# Designing a minibinder against a Peribacillus sporulation protein

The target was a sporulation protein from Peribacillus, possibly a single domain of it: MLLRRYLSQLGIGKAVIDLKLPKVKYGLGERITGEFSIIGGICEQKIKRLECDLVQLDKVNNVQRIFDTTTILTTKFIEEEQEILIPFSFQLPISAALSSEHISYRFNTRLFFDKGVISEDQDIIQIVDQISQEN

The starting design was a 90-residue minibinder: QAAARAGGDDWVYFEPVPDPDGDDAAVYRVYYYRGDDRRPIRPATIRVDDDADVDELADELLEVFEEAFGDVDEEVVEEFLEAVRERRRQ

Folding the sequences together gives this model.
């Protein structure tokens, strides 16, 4: 127990997070829905917060911009190998550059524990012309 | 139903927003205005889960605000937490 807890705080066998999205392509102004899947590691951990940023990368100028952030504050424990699901909802802006060869978008998700190294996940999305039937 | 407060040269604004999942969770959109700038740094959405112990959140919330907005007055954190407590009493 103590060794597994020590390893987990170093990032070995820590709980992991995955943002599950139903599709890759979204229109401007669309509300994105999905869920975070958190799967427990080799021991119990206490989650203190989850942050999800919408990040634009302008590849021509090598500039990153955070458009918006959602933070969830919680005092949940996650048990070894337990799965918990947390609903995700995010309002895309009505005005922004579309995805292209030079502009990319991603959700950058960070899961914070009371102790130890954070868990991260990145999910690339495409912002396209709003004519879409994948709803 | 906006919350507004003045502190030093900065302003912060806590806008209660509907929970998109229909739950009773406290969700706020936070706008932070530095000095005389008429534009907020950037908005951030903060959801406080029903199971979160508000009395244990002060240090965590300070960390969240400092990451998002830079140095903030600790009183901003306490005003946010009081807004959450009041919402939970309703």
């Amino acid at each position: 127990m103590l060794l597994r807890r020590y390893l987990s705080q170093l990032g070995i066998g820590k709980a992991v997070i995955d943002l599950k999205l139903p599709k890759v392509k979204y229109g401007l102004g669309e509300r994105i829905t999905g869920e975070f899947s958190i799967i427990g590691g080799i021991c119990e951990q206490k989650i203190k917060r989850l942050e999800c940023d919408l990040v634009q990368l302008d590849k021509v100028n090598n500039v990153q911009r955070i458009f918006d952030t959602t933070t969830i504050l919680t005092t949940k424990f996650i048990e070894e190998e337990q799965e918990i699901l947390i609903p995700f909802s995010f309002q895309l802006p009505i005005s922004a550059a579309l995805s292209s060869e030079h502009i990319s978008y991603r959700f950058n998700t960070r899961l914070f524990f009371d102790k130890g190294v954070i868990s991260e996940d990145q999910d690339i999305i495409q912002i396209v012309d709003q004519i879409s039937q994948e709803n | 139903q906006a919350a507004a407060r003045a502190g030093g040269d900065d302003w912060v604004y806590f806008e209660p927003v509907p929970d998109p999942d229909g739950d009773d969770a406290a969700v706020y959109r936070v706008y932070y205005y530095r000095g005389d700038d008429r534009r907020p740094i950037r908005p951030a959405t903060i959801r406080v889960d029903d199971d979160a112990d508000v009395d244990e959140l002060a240090d965590e919330l300070l960390e969240v605000f400092e990451e998002a907005f830079g140095d903030v007055d600790e009183e901003v954190v306490e005003e946010f937490l009081e807004a959450v407590r009041e919402r939970r009493r309703q």

The site centered on the target strand from I66 to T74 and the loop residues T75 and K76. Nearby strands presented K48, R49, E51, D53 and R110. Binder T45, R47 and D49 paired with target T69, T71 and L73 through backbone hydrogen bonds, while the binder's first helix faced the charged patch.

All structures and binding outcomes here were computed, not measured. Each trial was compared with the parent sequence, the best design up to that point.

## Trial 1

D53→T, in a binder loop, was predicted to bind worse. The aspartate had only grazed target T75. Threonine made a backbone hydrogen bond to it, but binder D51 lost its own, so the bond had merely moved. The parent sequence stayed.

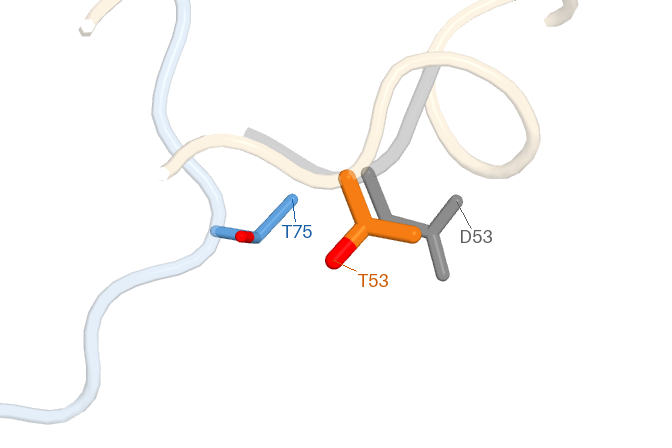
Binder D53→T near target T75, with the old side chain gray, the new one orange and target residues blue. The close-ups each come from a single predicted structure, whose polar contacts are dashed; some don't hold up in repeat predictions, and the text doesn't count them.

## Trial 2

The loop mutations D21→E, R42→M and A52→M left predicted binding about the same and were not kept. Positions 21 and 42 still rested against target P87 and I66, respectively. M52 lay against target L73 and T74, which alanine had hardly reached. Gains and losses elsewhere were mixed, and the added nonpolar contact brought no net benefit.

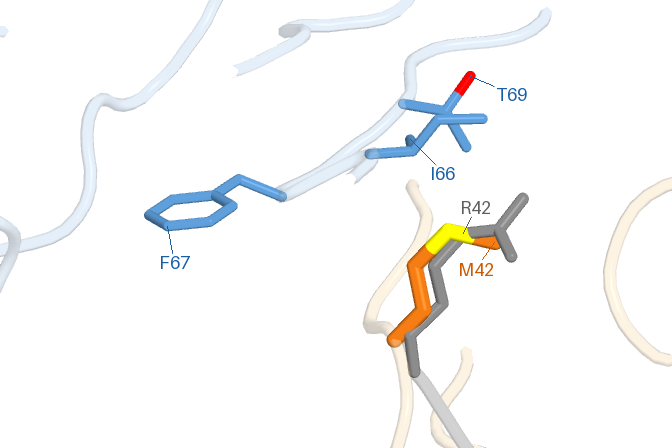
Binder R42→M with target I66, F67 and T69.

## Trial 3

E67→R, in the first helix, was predicted to bind better. Glutamate had formed salt bridges with target R49 and R110 but sat near the like charge of E51. Arginine lay against target E51 and bridged to it and D53, while approaching the positive R110. Binder D51 also gained a hydrogen bond to the backbone of target T75. Arginine's reach to the acidic pair may have helped. This became the parent sequence.

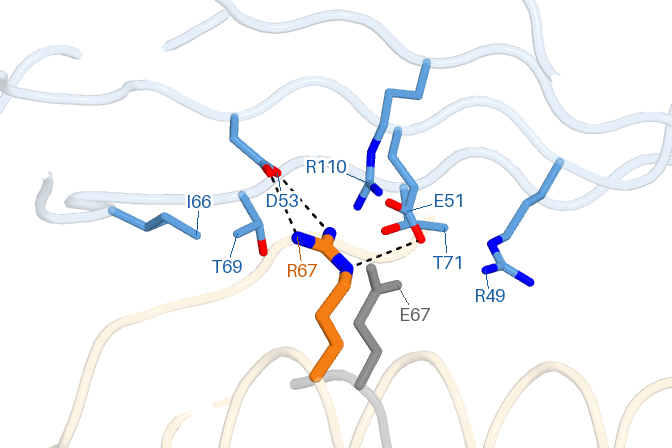
Binder E67→R among target R49, E51, D53 and R110.

## Trial 4

A44→P in the fourth strand and D51→R in the following loop were strongly disfavored by the calculation and discarded. Position 44 made little contact either way. D51 had hydrogen-bonded to target T74 and T75 and formed a salt bridge with K76, whereas arginine only brushed T75. New contacts from binder A52, D53 and E56 did not compensate. A positive charge near target K76 or a proline straining the pairing strand could each have been responsible.

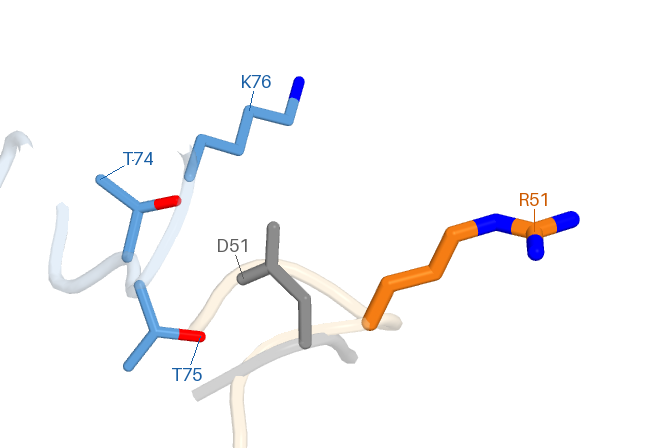
Binder D51→R beside target T74, T75 and K76.

## Trial 5

For F14→L in the second strand, R47→K in the fourth and F69→L in the first helix, the predicted effect was positive. Positions 14 and 69 had no lasting target contact before or after. K47 kept the backbone bonds to target T71 and L73 but lost arginine's contact with I72.

Elsewhere, binder P20, A52 and D53 gained contacts with target S89, T74 and T75, while D51 lost hydrogen bonds and L61 left target L73. The binder may have settled differently, but no single mutation can be credited. All three entered the parent sequence.

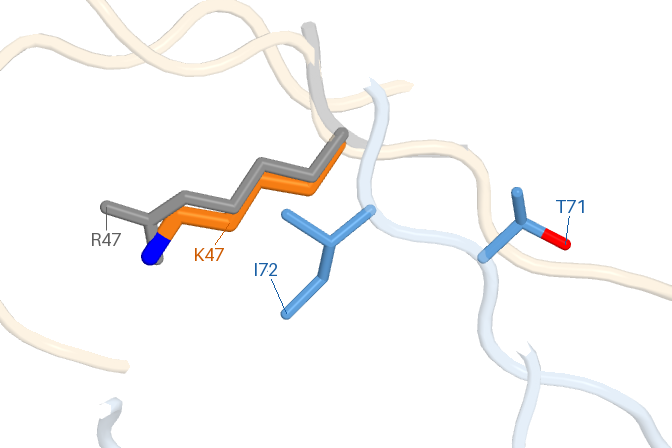
Binder R47→K next to target T71 and I72.

## Trial 6

The loop mutation P43→L, with E60→L and R67→Y in the first helix, was predicted to bind far worse. The complex could not be modelled reliably, so the new contacts are unknown. In the parent sequence, P43 had rested on target D68, E60 had bridged to K48 and R49, and R67 to E51. Neutral side chains cannot form those salt bridges, which may have contributed. None was retained.

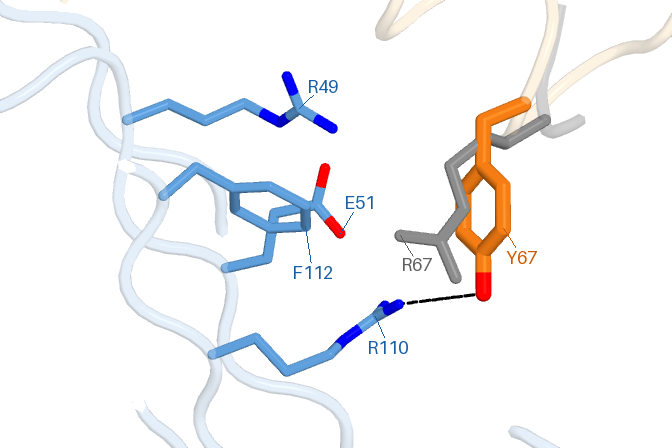
Binder R67→Y with target R49, E51, R110 and F112.

## Trial 7

P43→K with E60→W was computed to be highly unfavorable, and the parent sequence stood. Lysine only skimmed target F67, D68 and T69. Tryptophan spread over target K48, R49 and L73 but gave up glutamate's salt bridges. Bulk was probably a poor substitute for charge beside these basic residues, although the loss of proline may also have mattered.

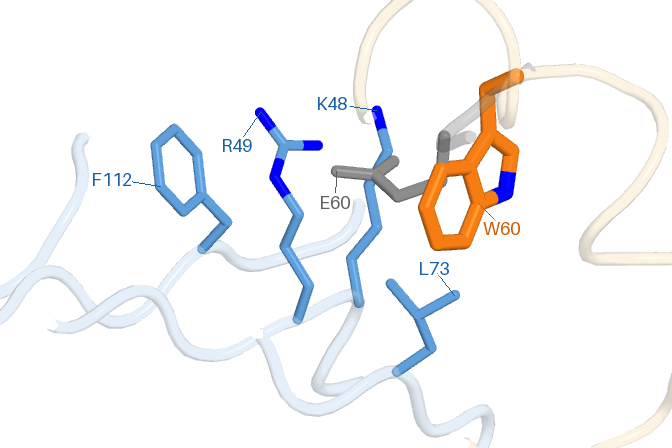
Binder E60→W against target K48, R49, L73 and F112.

## Trial 8

I46→P, in the fourth strand, was predicted to destabilize the complex severely and was dropped. Isoleucine had lain against target L73, and with proline no dependable binding arrangement emerged. Proline lacks an amide hydrogen and restricts the backbone, so it probably distorted the strand between the pairing residues T45 and K47, besides removing a hydrophobic contact.

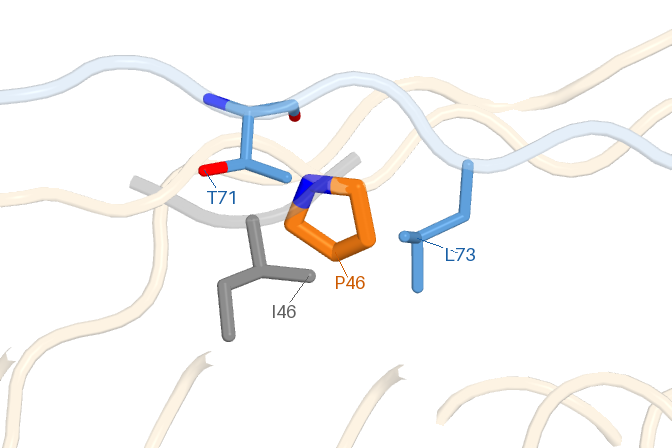
Binder I46→P near target T71 and L73.

## Trial 9

The reversal R67→E made little predicted difference, so arginine stayed. The salt bridge to target E51 gave way to bridges with R49 and R110, and the nearby like charge became E51 instead of R110. This mixed patch offered either charge both attraction and repulsion. Arginine's advantage in trial 3 may have depended on the surrounding sequence, or on the bridge to target D53, which this parent sequence lacked.

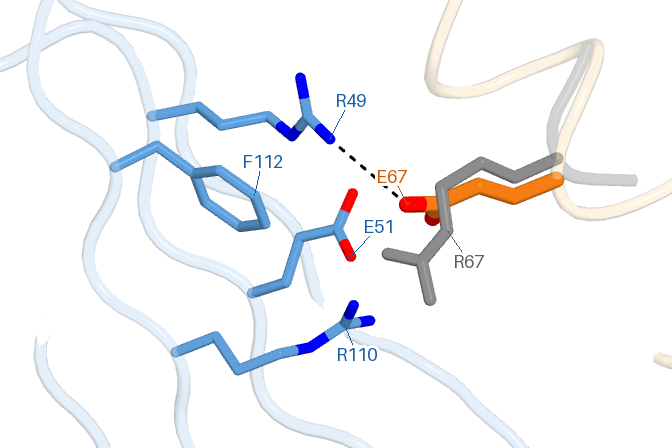
Binder R67→E among target R49, E51, R110 and F112.

## Trial 10

The calculation disfavored R29→Y, in the third strand, combined with R67→K, and neither was kept. Lysine preserved the salt bridge to target E51. Tyrosine lost arginine's bridge to target D68 and found no stable replacement. Binder P20 also left target S89, while T45 gained contact with T70. The missing bridge is a plausible cause, though it was not tested alone.

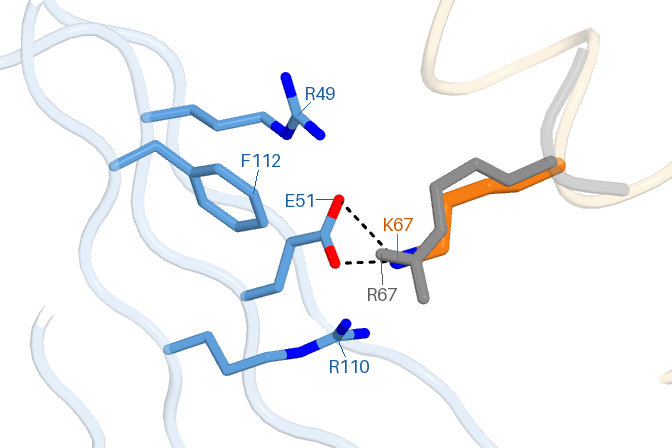
Binder R67→K with target R49, E51, R110 and F112.

## Trial 11

The loop mutations P20→I, D21→N and D49→E were roughly neutral in the calculation and were not adopted. Position 20 shifted from target S89 to R31, and position 21 stayed on P87. E49 kept the backbone bond to target L73 and the salt bridge to K76, trading a hydrogen bond to T74 for contact with I72. Either acid seemed able to serve here.

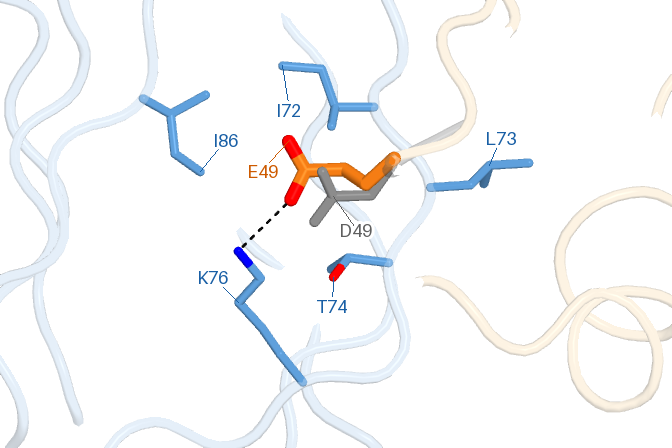
Binder D49→E beside target I72, L73, T74 and K76.

## Trial 12

V64→H, in the first helix, was predicted to bind worse. Valine had nestled against target R49, whereas histidine hydrogen-bonded to T71, and binder R67 gained contact with target E51. A larger polar ring may have cost more to fit and strip of water than its hydrogen bond returned. Valine was retained.

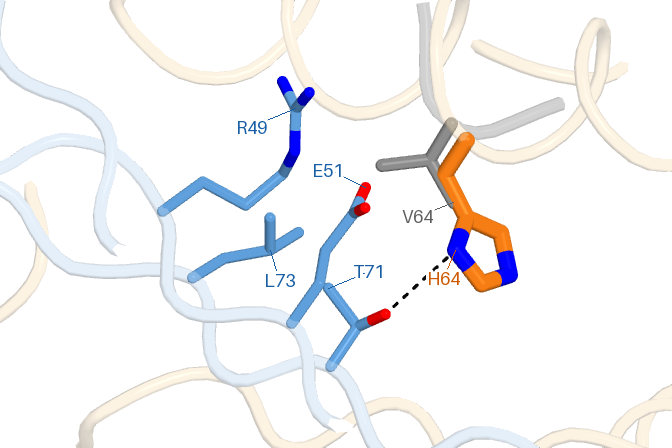
Binder V64→H among target R49, E51, T71 and L73.

## Trial 13

D50→P in a loop and E60→D in the first helix were together predicted to stabilize the complex. Position 50 had no persistent target contact in either form. The shorter D60 preserved the salt bridges to target K48 and R49, and binder E63 gained one to K48. Proline may have stiffened the loop, or aspartate may have left room for E63, but their effects were not separated. Both joined the parent sequence.

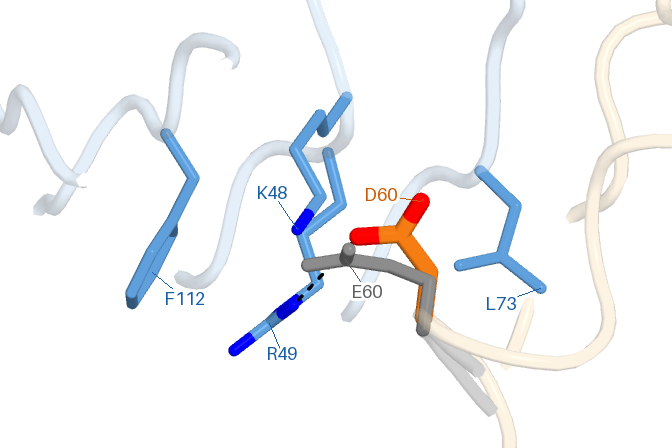
Binder E60→D facing target K48, R49, L73 and F112.

## Trial 14

For P43→T, just before the fourth strand, the predicted effect was negative, and proline stayed. Proline had rested on target D68, while threonine only grazed that region. Binder E63 lost its bridge to target K48, and the bridge to target K76 passed from binder D49 to D51. Since the designs with leucine or lysine here also fared worse, proline may have helped shape the entry to the strand.

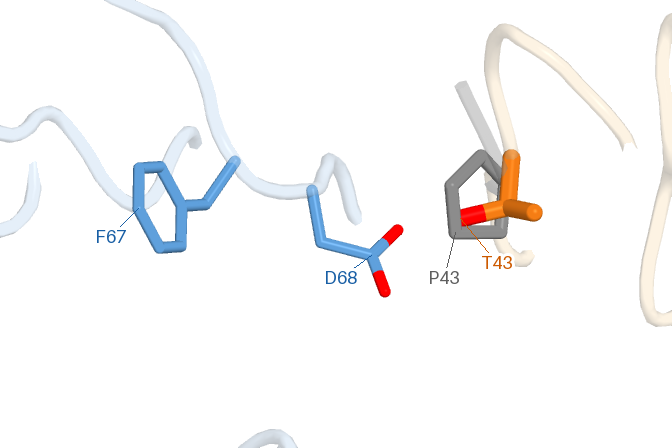
Binder P43→T near target F67 and D68.

## Trial 15

A2→Q, in the first strand, left predicted binding essentially unchanged and was not kept. Neither residue engaged the target. Binder P43 lost its contact with target D68, suggesting that this contact mattered little in itself.

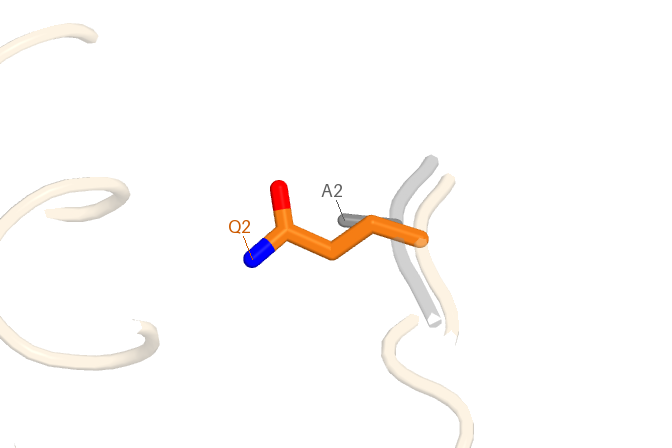
Binder A2→Q, with no target residue close enough to be drawn.

## Trial 16

V12→I in the second strand and E63→A in the first helix had no clear predicted effect, and the parent sequence stood. Position 12 made no regular target contact. Alanine gave up the salt bridges to target K48 and R49, perhaps affordably because binder D60 served the same pair.

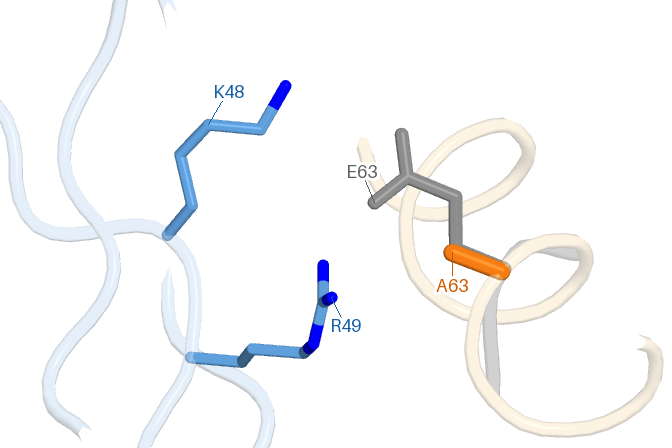
Binder E63→A beside target K48 and R49.

## Trial 17

A44→S, in the fourth strand, was computed to be about neutral and was not adopted. Serine made closer contact with target T69 than alanine had, while binder P43 left target D68. Either small side chain appeared compatible with the strand.

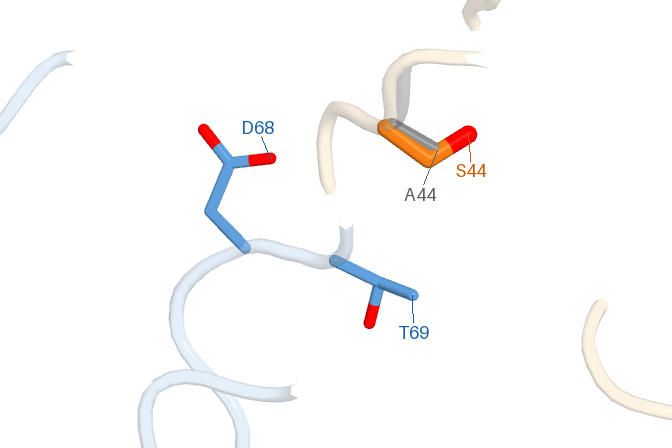
Binder A44→S next to target D68 and T69.

## Trial 18

P20→I alone was predicted to bind about as well as the parent sequence, which stayed. As in trial 11, this loop position exchanged target S89 for R31, suggesting that either contact would do. Binder V64 also lost contact with target R49, at no evident cost.

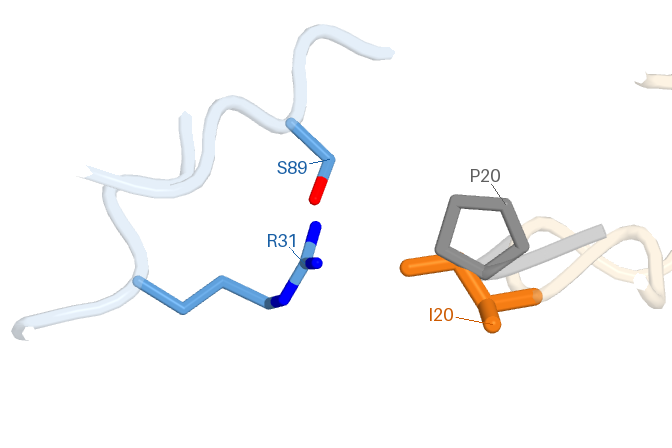
Binder P20→I with target R31 and S89.

## Trial 19

E63→A alone was neither favored nor disfavored by the calculation and was not kept. Its salt bridges to target K48 and R49 again disappeared, while binder D60 replaced V64 in lying against R49. This supported the inference that the charge at 63 was dispensable with D60 present.

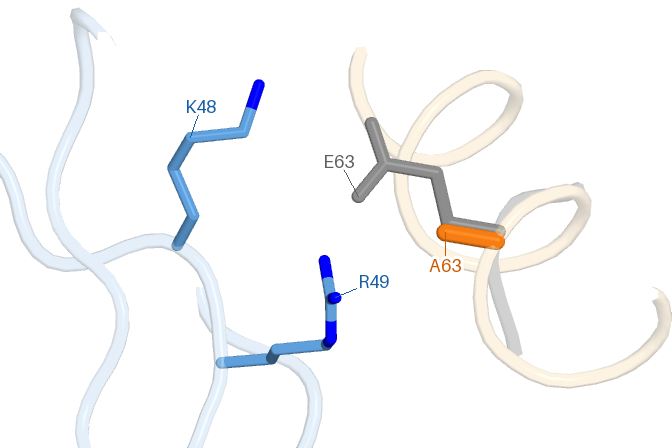
Binder E63→A near target K48 and R49.

## The final design

The best design came from trial 13 and was predicted to bind far better than the start, with a confidently modelled interface. It carried F14→L, R47→K, D50→P, E60→D, E67→R and F69→L.

Its sequence was: QAAARAGGDDWVYLEPVPDPDGDDAAVYRVYYYRGDDRRPIRPATIKVDPDADVDELADDLLEVFERALGDVDEEVVEEFLEAVRERRRQ

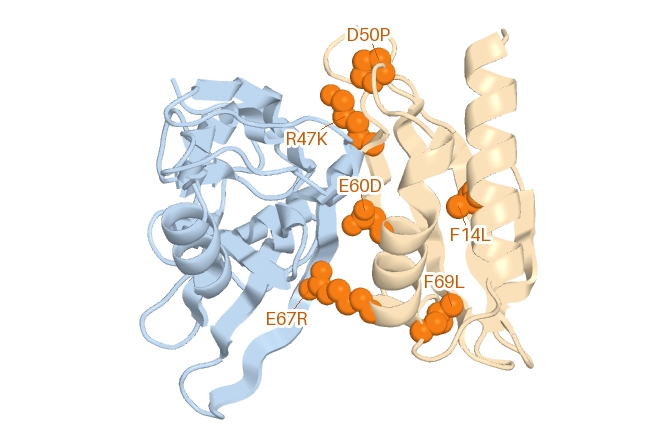
The final complex, with the target pale blue, the binder pale orange and side chains that differ from the start as orange spheres.

## What this target wants

The predictions favor an intact binder strand, with the backbone of positions 45, 47 and 49 paired to target T69, T71 and L73. In the final model, hydrophobic I46, L57 and L61 gathered around target L73. Proline was favored at 43, before the strand, but strongly disfavored at 46, within it. At 64, compact valine was preferred to histidine.

Around the strand, the predictions favor complementary charges: an acid at binder 60 for target K48 and R49, acids in the 49–51 loop for K76, and arginine at 29 for D68. Much of this evidence came from combined mutations. Position 67 accepted arginine or glutamate, with arginine ahead in only one background, while 2, 20 and 63 tolerated the changes tried. The calculations argue against designs that trade the acid at 60 for hydrophobic bulk, reverse the charge at 51 or disturb the pairing strand.